Scientist: The binder covers a mostly helical surface of its target, where hydrophobic side chains lie among polar and charged ones. The target is an iron-containing alcohol dehydrogenase from Gammaproteobacteria, possibly just one domain of it.

The target sequence is: GYVHSMAHQLGGVYDLAHGLCNAILLAEVSHFNAKQVPERFVDIAKAMGIDTAAMTQEQAVNAALEAIDGLSAAVGTKQRLADLGVTEDKLAFMAQNALNDACSLTNPRKASLEEIVAIFKARM

The starting minibinder, 65 residues long, is: MSLIELAKRFAEYVSKKYDKEEGEELREQLRERGETDEKFRAFLLLLEVQPDFFYFLRYVFLGRN

Backbone model:
């Protein structure tokens, strides 16, 4: 999906470790994807043991996403892309190439160029 | 068991069962077998909607780039 295709761009342009880039982007792309498949994230929340009985769909989705964010933070993959040398002037270039990457075809939610740039910016 | 420890065990489970498989082939095998391991249900569901979670597991818990 977009995690993988965007990580390719960061690795190619800035010589960043592919696995680190996937780890940095995972939670933010998951937030983006959840808007397309919110019921699937509710199922994830329930399977995590979160009590969703009194929650709206949006609340349950956010609880699952917060758990993913917490996992990323706890294992030390919340680095900012700017601190790794990523610059805003390359974001549109990388976003367009990520969208053209065949790995993007498996992402459950189709993104515009601007939406991919926004995901990069959220992790700057 | 914490979510972190469970995620680590899930990474080991996936690696032990399907070390060289990736993508849809890996997800099919996990679907066929992983539903018998109820403790991993959340991570199996996450892999279905966010397959790139596999690369997170490899980097963080398995020492692979």
């Amino acid at each position: 999906g977009y995690v993988h295709s965007m990580a390719h761009q960061l690795g190619g342009v800035y010589d960043l470790a592919h696995g680190l880039c996937n780890a940095i982007l995972l939670a933010e792309v998951s937030h983006f994807n959840a808007k397309q498949v919110p019921e699937r994230f509710v199922d994830i929340a329930k399977a995590m043991g979160i009590d969703t009985a009194a929650m709206t769909q949006e609340q349950a989705v956010n609880a699952a996403l917060e758990a993913i964010d917490g996992l990323s933070a706890a294992v030390g993959t919340k680095q900012r892309l700017a601190d790794l040398g990523v610059t805003e002037d390359k974001l549109a270039f990388m976003a367009q190439n990520a969208l053209n990457d065949a790995c993007s075809l498996t992402n459950p939610r189709k993104a515009s160029l601007e939406e991919i740039v926004a995901i990069f910016k959220a992790r700057m | 068991m914490s979510l972190i420890e469970l995620a680590k065990r899930f990474a080991e489970y996936v690696s032990k069962k399907y070390d060289k498989e990736e993508g849809e082939e890996l997800r099919e095998q996990l679907r066929e077998r992983g539903e018998t391991d109820e403790k991993f249900r959340a991570f199996l569901l996450l892999l279905e909607v966010q397959p790139d979670f596999f690369y997170f597991l490899r980097y963080v818990f398995l020492g692979r780039n």

Colleague: The structures and binding effects here are all computed predictions, with nothing measured in a laboratory. Each mutant is made from, and compared with, the parent, meaning the best design so far.

Scientist: The binder's Glu38 has no steady target contact, while Leu46, also in helix 3, rests against target Ile44 and Ile68. What's the binding outcome of histidine in place of Glu38 and isoleucine in place of Leu46?

Colleague: A large predicted reduction. The mutant has no reliable placement on the target. Isoleucine branches near the backbone and may fit poorly here, but the substitutions can't be separated.

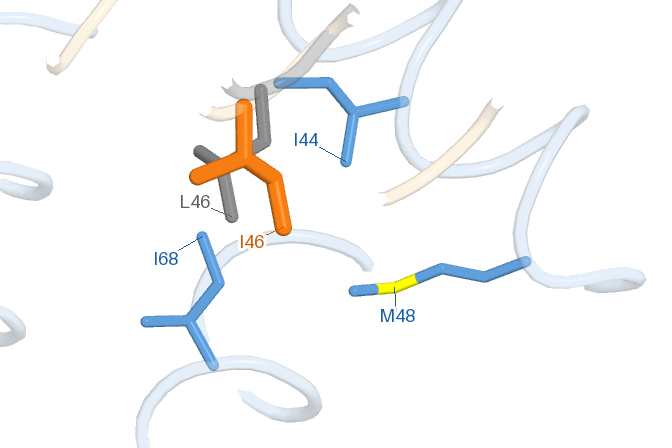
Isoleucine (orange) in place of Leu46 (gray), with target Ile44, Met48 and Ile68 (blue). Throughout, dashed lines are the polar contacts of just the one model drawn; some don't hold up in repeat predictions, and the text doesn't count them.

Scientist: Asp52, in binder helix 4, hydrogen-bonds to the backbone of target Gly1, Val3 and His4. How does alanine in place of Asp52, again with isoleucine in place of Leu46, stack up against the parent?

Colleague: Far behind in predicted binding, with no dependable bound structure. Suspicion falls on the recurring isoleucine, though that isn't proof.

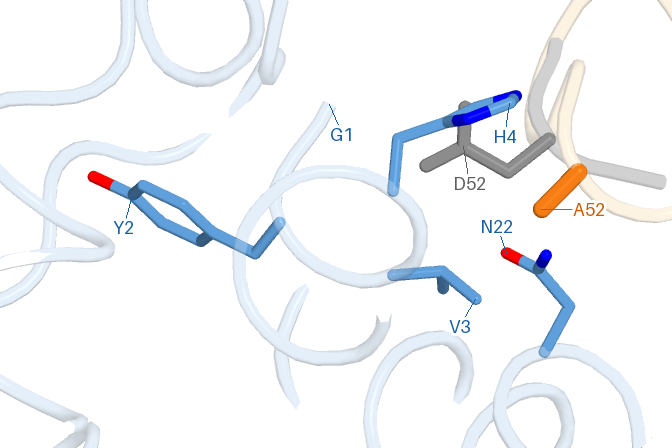
Alanine in place of Asp52, with target Gly1, Val3 and His4.

Scientist: Val49 in helix 3 touches target Val37, Arg40 and Phe41. The binder's terminal Asn65 touches target Ala17 and hydrogen-bonds to the backbone of His18 and Gly19. How do serine in place of Val49 and isoleucine in place of Asn65 look?

Colleague: Poor; predicted binding deteriorates sharply. The new contacts are uncertain, but small, polar serine may leave a hydrophobic patch uncovered.

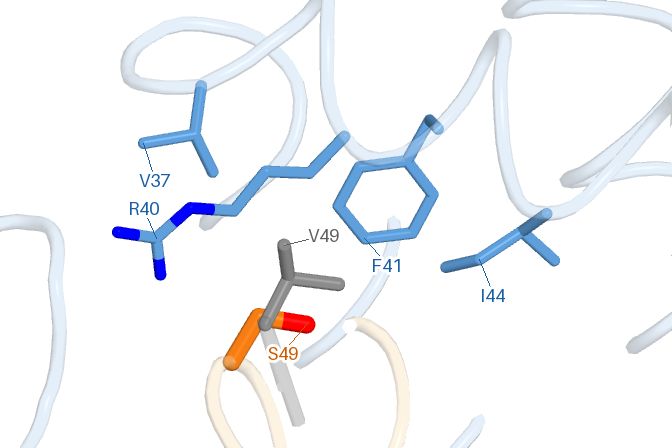
Serine in place of Val49, with target Val37, Arg40 and Phe41.

Scientist: The binder's loop residue Ile4 touches target Ala74. In helix 4, Tyr55 meets target His4 and Asn22, and Phe56 meets target Ala23, Leu26, Leu71, Ser72 and Val75. Say what valine in place of Ile4, asparagine in place of Tyr55 and methionine in place of Phe56 do.

Colleague: They greatly loosen the predicted interaction. Val4 reaches target Val75, but Asn55 keeps only target Asn22, and Met56 only target Ala23 and Leu26. Losing both rings probably leaves less surface buried.

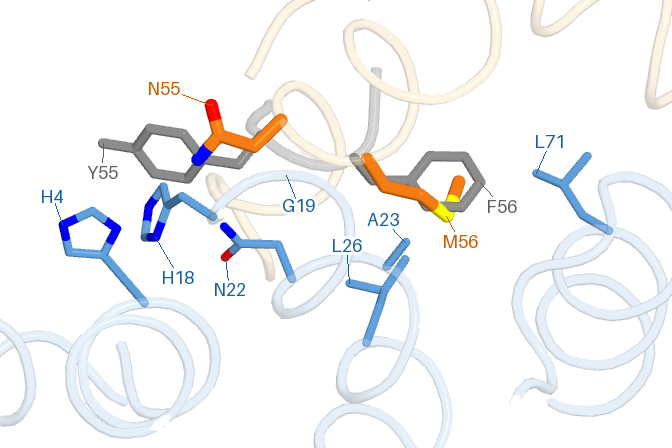
Methionine in place of Phe56 and asparagine in place of Tyr55, with target His4, Asn22, Ala23 and Leu26.

Scientist: Does phenylalanine in place of Leu46, against target Ile44 and Ile68, reduce the binder's hold?

Colleague: Yes, the predicted hold is much reduced, and no clear binding arrangement emerges. The ring is probably too bulky for a site that suits leucine.

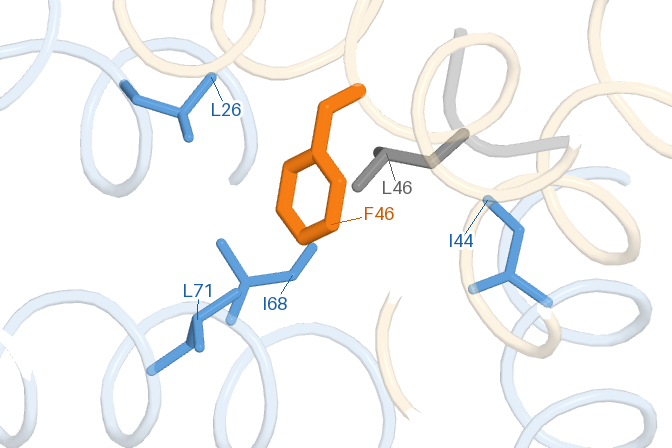
Phenylalanine in place of Leu46, overlaid on the parent's pose, with target Ile44, Ile68 and Leu71.

Scientist: In the binder's loops, Glu35 has no steady contact and Gln50 touches target Leu26, while nearby Asp52 bonds to the target's backbone. What's the outcome of phenylalanine in place of Glu35, glutamate in place of Gln50 and alanine in place of Asp52?

Colleague: A predicted reduction. Phe35 finds no partner, Glu50 adds target Val3 and a hydrogen bond to target Asn33, and Ala52 touches target Val3 and His4 without the backbone bonds. These mixed changes identify no single cause.

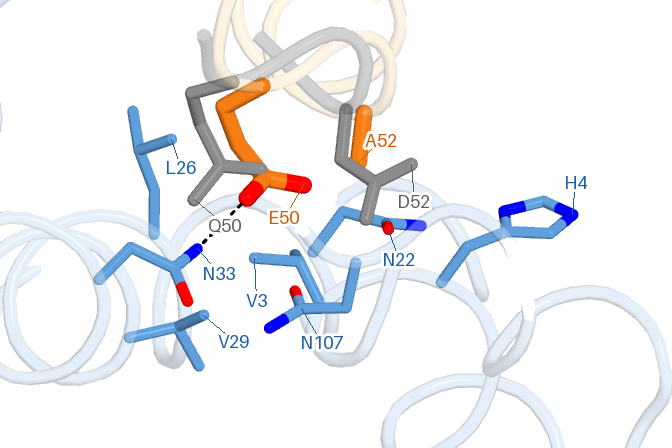
Alanine in place of Asp52 and glutamate in place of Gln50, with target Val3, His4, Leu26 and Asn33.

Scientist: In helix 3, Arg41 touches target Ala47, and Leu45 touches target Asp43 and Ile44. How does tyrosine in place of each compare with the parent?

Colleague: Far behind it in predicted binding. Its position on the target is unresolved; the large rings may crowd the target helix.

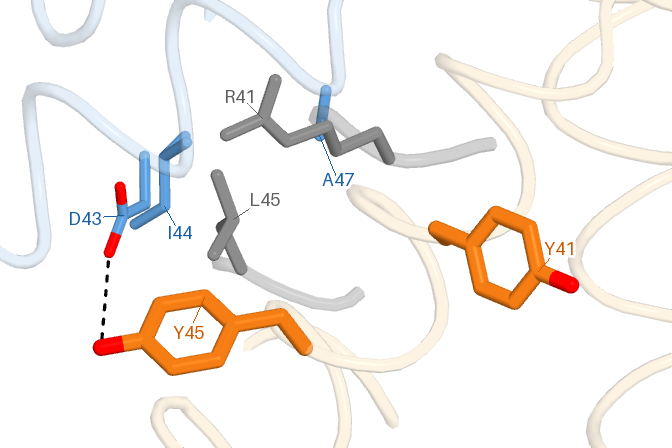
Tyrosines in place of Leu45 and Arg41, with target Asp43, Ile44 and Ala47.

Scientist: How does valine in place of that same Leu45 look, with phenylalanine in place of Glu35 and histidine in place of Glu38, where neither glutamate makes steady contact?

Colleague: Promising: predicted binding improves, and this becomes the parent. Val45 keeps target Asp43 and Ile44 and adds Ala47. His38 grazes target Ala47, Met48 and Gly49, while Phe35 has no steady partner. The binder's Phe43 and Phe53 also reach target Leu71. Helix 3 may seat better, though no substitution earns the credit alone.

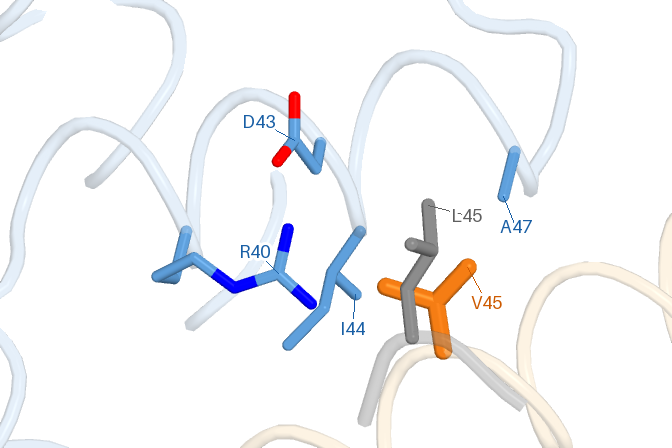
Valine in place of Leu45, with target Asp43, Ile44 and Ala47.

Scientist: Tyr55 still meets target His4 and Asn22, and Phe56 covers target Ala23, Leu26, Leu71 and Val75. Say what isoleucine in place of Tyr55 and histidine in place of Phe56 do.

Colleague: They loosen the predicted interaction severely, leaving no trustworthy bound structure. Polar histidine plausibly suits that hydrophobic patch badly, and losing tyrosine may add to the cost.

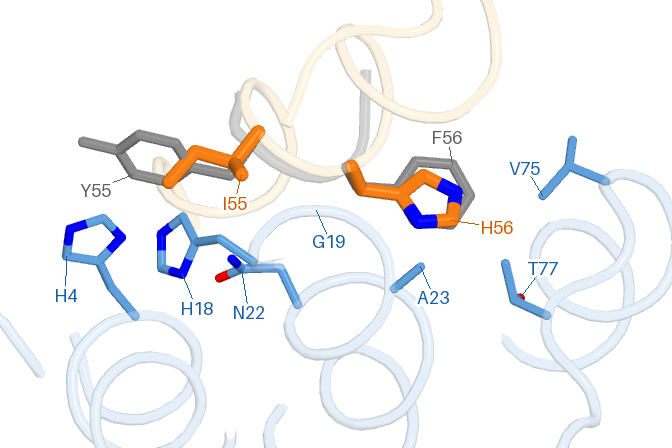
Histidine in place of Phe56 and isoleucine in place of Tyr55, with target His4, Asn22, Ala23 and Val75.

Scientist: Val49 now touches target Arg40, Phe41 and Ile44, Asn65 meets target Ala17 and Gly19, and Phe56 covers its patch. Do glutamate in place of Val49, tryptophan in place of Phe56 and methionine in place of Asn65 reduce the hold?

Colleague: Yes, the predicted hold falls steeply. Glu49 forms a salt bridge with target Arg40 but sits near the target's negative Asp43. Trp56 and Met65 keep the old partners, while binder Phe43 and Phe53 lose target Leu71. Charge repulsion or tryptophan's bulk could outweigh the bridge.

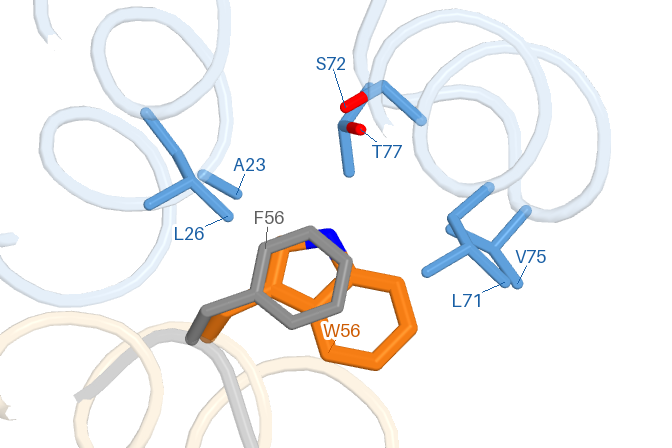
Tryptophan in place of Phe56, with target Ala23, Leu26, Leu71 and Val75.

Scientist: Leu6, in binder helix 1, makes no steady target contact. What's the outcome of alanine in its place?

Colleague: A predicted improvement, carried forward into the parent. Ala6 makes no steady contact either, but binder His38 now hydrogen-bonds to the backbone of target Ala47 and Gly49, while Val45 and Val49 lose some contact. The effect seems indirect, perhaps through a shift in the binder's helices.

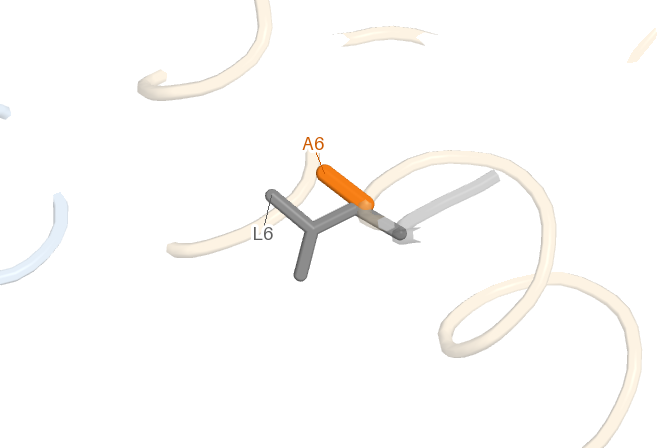
Alanine in place of Leu6, with no target residue close enough to draw.

Scientist: Gln50 now hydrogen-bonds to target Ser30 and Asn33, and Val60 in helix 4 touches target Val75. How do phenylalanine in place of Gln50 and isoleucine in place of Val60 stack up?

Colleague: Far behind the parent in predicted binding. Ile60 retains target Val75, and Phe50 lies against target Leu26 and Ser30 without the hydrogen bonds. Binder Glu48 also loses its salt bridge to target Arg40. Those polar losses may explain it.

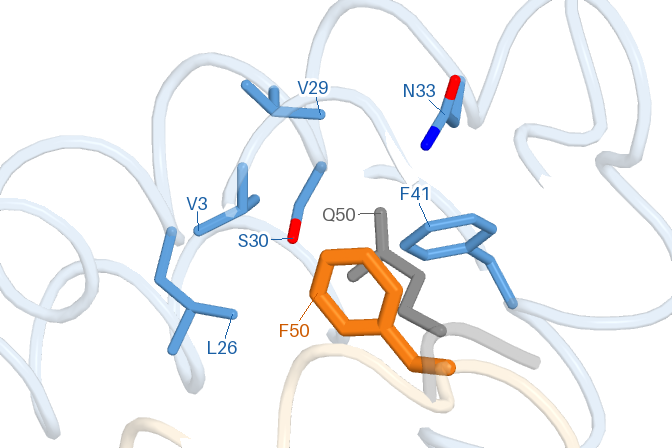
Phenylalanine in place of Gln50, with target Leu26, Ser30 and Asn33.

Scientist: Phe56 still covers target Ala23, Leu26, Leu71 and Val75. How does histidine in its place look alone?

Colleague: Poor; predicted binding deteriorates greatly. His56 keeps only target Leu26, suggesting that a smaller, polar ring can't cover this hydrophobic patch.

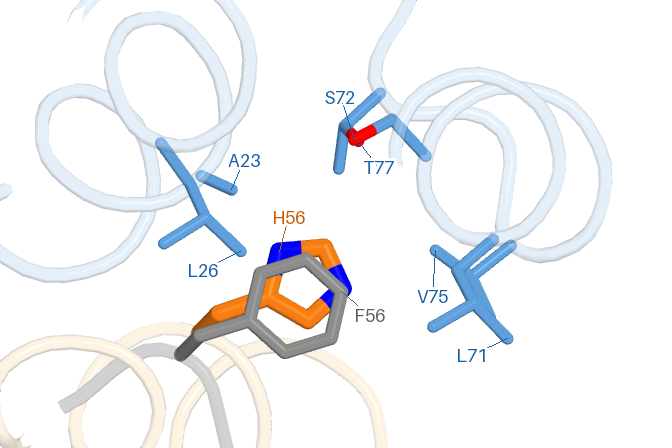
Histidine in place of Phe56, with target Ala23, Leu26, Leu71 and Val75.

Scientist: Say what leucine in place of Phe56 does on that same patch.

Colleague: It greatly loosens the predicted interaction. Leu56 reaches only target Ala23, and binder His38 loses its bonds to the target's backbone. Hydrophobicity apparently isn't enough without phenylalanine's reach and flat shape.

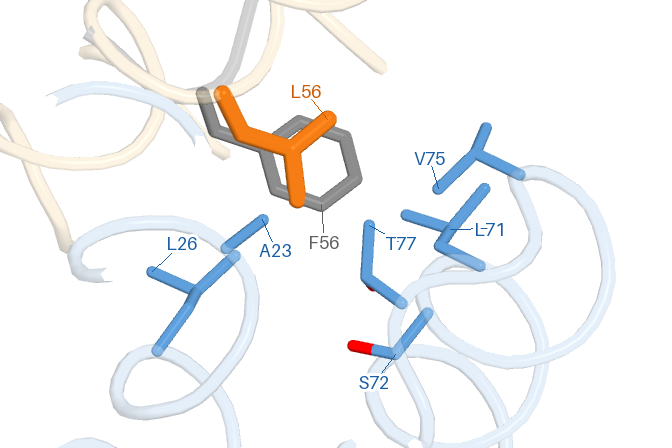
Leucine in place of Phe56, with target Ala23, Leu26, Leu71 and Val75.

Scientist: Ala42 in helix 3 touches target Ala47 and Met48, and Asp52 bonds to the backbone of target Gly1, Val3 and His4. Do glycine in place of Ala42 and alanine in place of Asp52 reduce the hold?

Colleague: No, the predicted hold becomes firmer, making this the parent. Gly42 only brushes target Ile44, Ala47 and Met48, and Ala52 keeps just target Val3. However, binder Arg41 gains hydrogen bonds to the backbone of target Lys46 and Ala47, and Phe35 reaches target Leu71. The smaller side chains may let the binder settle closer.

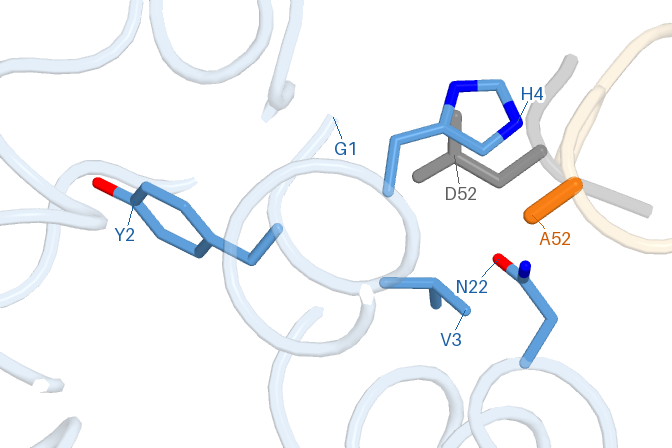
Alanine in place of Asp52, with target Gly1, Val3 and His4.

Scientist: Gln50 touches target Leu26 and bonds to target Ser30 and Asn33. What's the outcome of glutamate in its place?

Colleague: No meaningful predicted shift, so the parent stays. Glu50 touches target Val3 and Leu26 without those bonds, which suggests they are dispensable and that phenylalanine's difficulty here may have been bulk. Binder His38 regains its bonds to the target's backbone as Arg41 loses its own, perhaps balancing out.

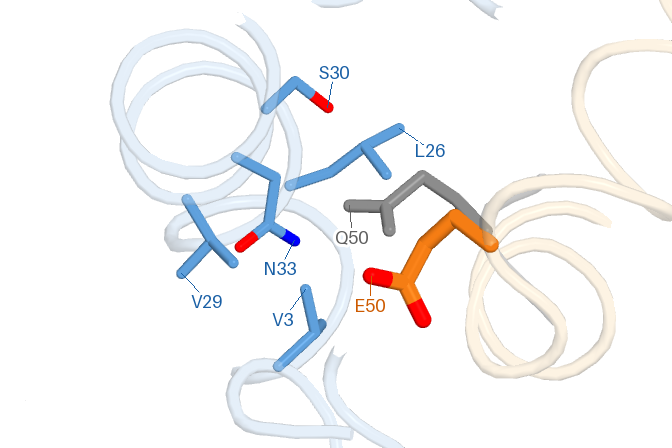
Glutamate in place of Gln50, with target Val3, Leu26, Ser30 and Asn33.

Scientist: Along helix 4, Tyr55 meets target His4, His18 and Asn22, Phe56 covers its patch plus target Ser72, and Tyr59 meets target Gly19 and Leu20. How do histidine in place of Tyr55, arginine in place of Phe56 and phenylalanine in place of Tyr59 compare with the parent?

Colleague: Far behind it in predicted binding, with no convincing placement. Burying arginine's charge is a likely cost, though the other substitutions may contribute.

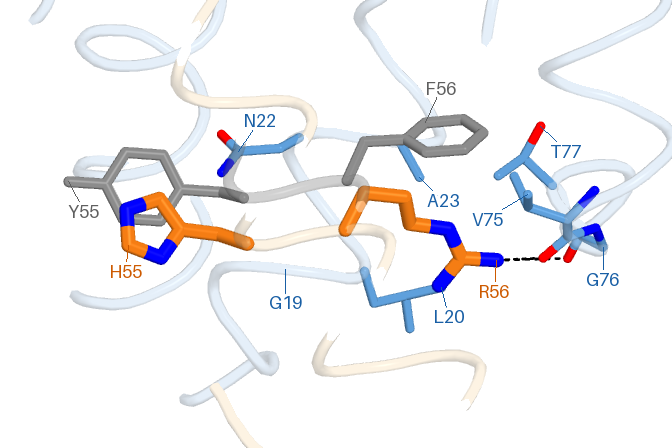
Arginine in place of Phe56 and histidine in place of Tyr55, with target Asn22, Ala23 and Val75.

Scientist: Which design is best overall?

Colleague: The one with alanine in place of Leu6 and Asp52, phenylalanine in place of Glu35, histidine in place of Glu38, glycine in place of Ala42 and valine in place of Leu45. Its predicted binding is far better than the starting design's, and its interface is modelled with confidence.

Its sequence is: MSLIEAAKRFAEYVSKKYDKEEGEELREQLRERGFTDHKFRGFLVLLEVQPAFFYFLRYVFLGRN

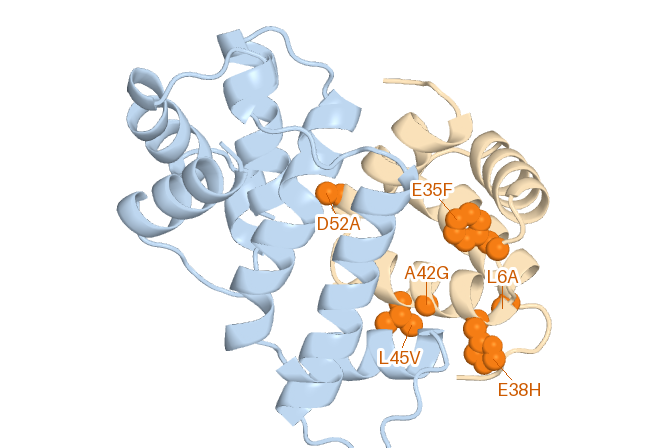
The whole final complex, with the target pale blue, the binder pale orange and side chains that differ from the start as orange spheres.

Scientist: What does this target want from a binder?

Colleague: The predictions most clearly favor phenylalanine at binder position 56, spanning target Ala23, Leu26, Leu71 and Val75, and leucine at 46, against target Ile44 and Ile68. With less direct support, they favor keeping Tyr55 and Tyr59 along helix 4 and hydrophobic Val49 beside target Phe41 and Ile44. Compact residues at binder positions 42, 45 and 52 do well in combination with other substitutions, and alanine at 6 helps from outside the interface. Position 50 accepts glutamine or glutamate, and either His38 or Arg41 can bond to the backbone around target Ala47.

The predictions disfavor histidine or leucine at 56 and phenylalanine at 46. Combined substitutions also caution against other replacements at 56, isoleucine at 46, polar or charged residues at 49, and large rings at 41, 45 and 50.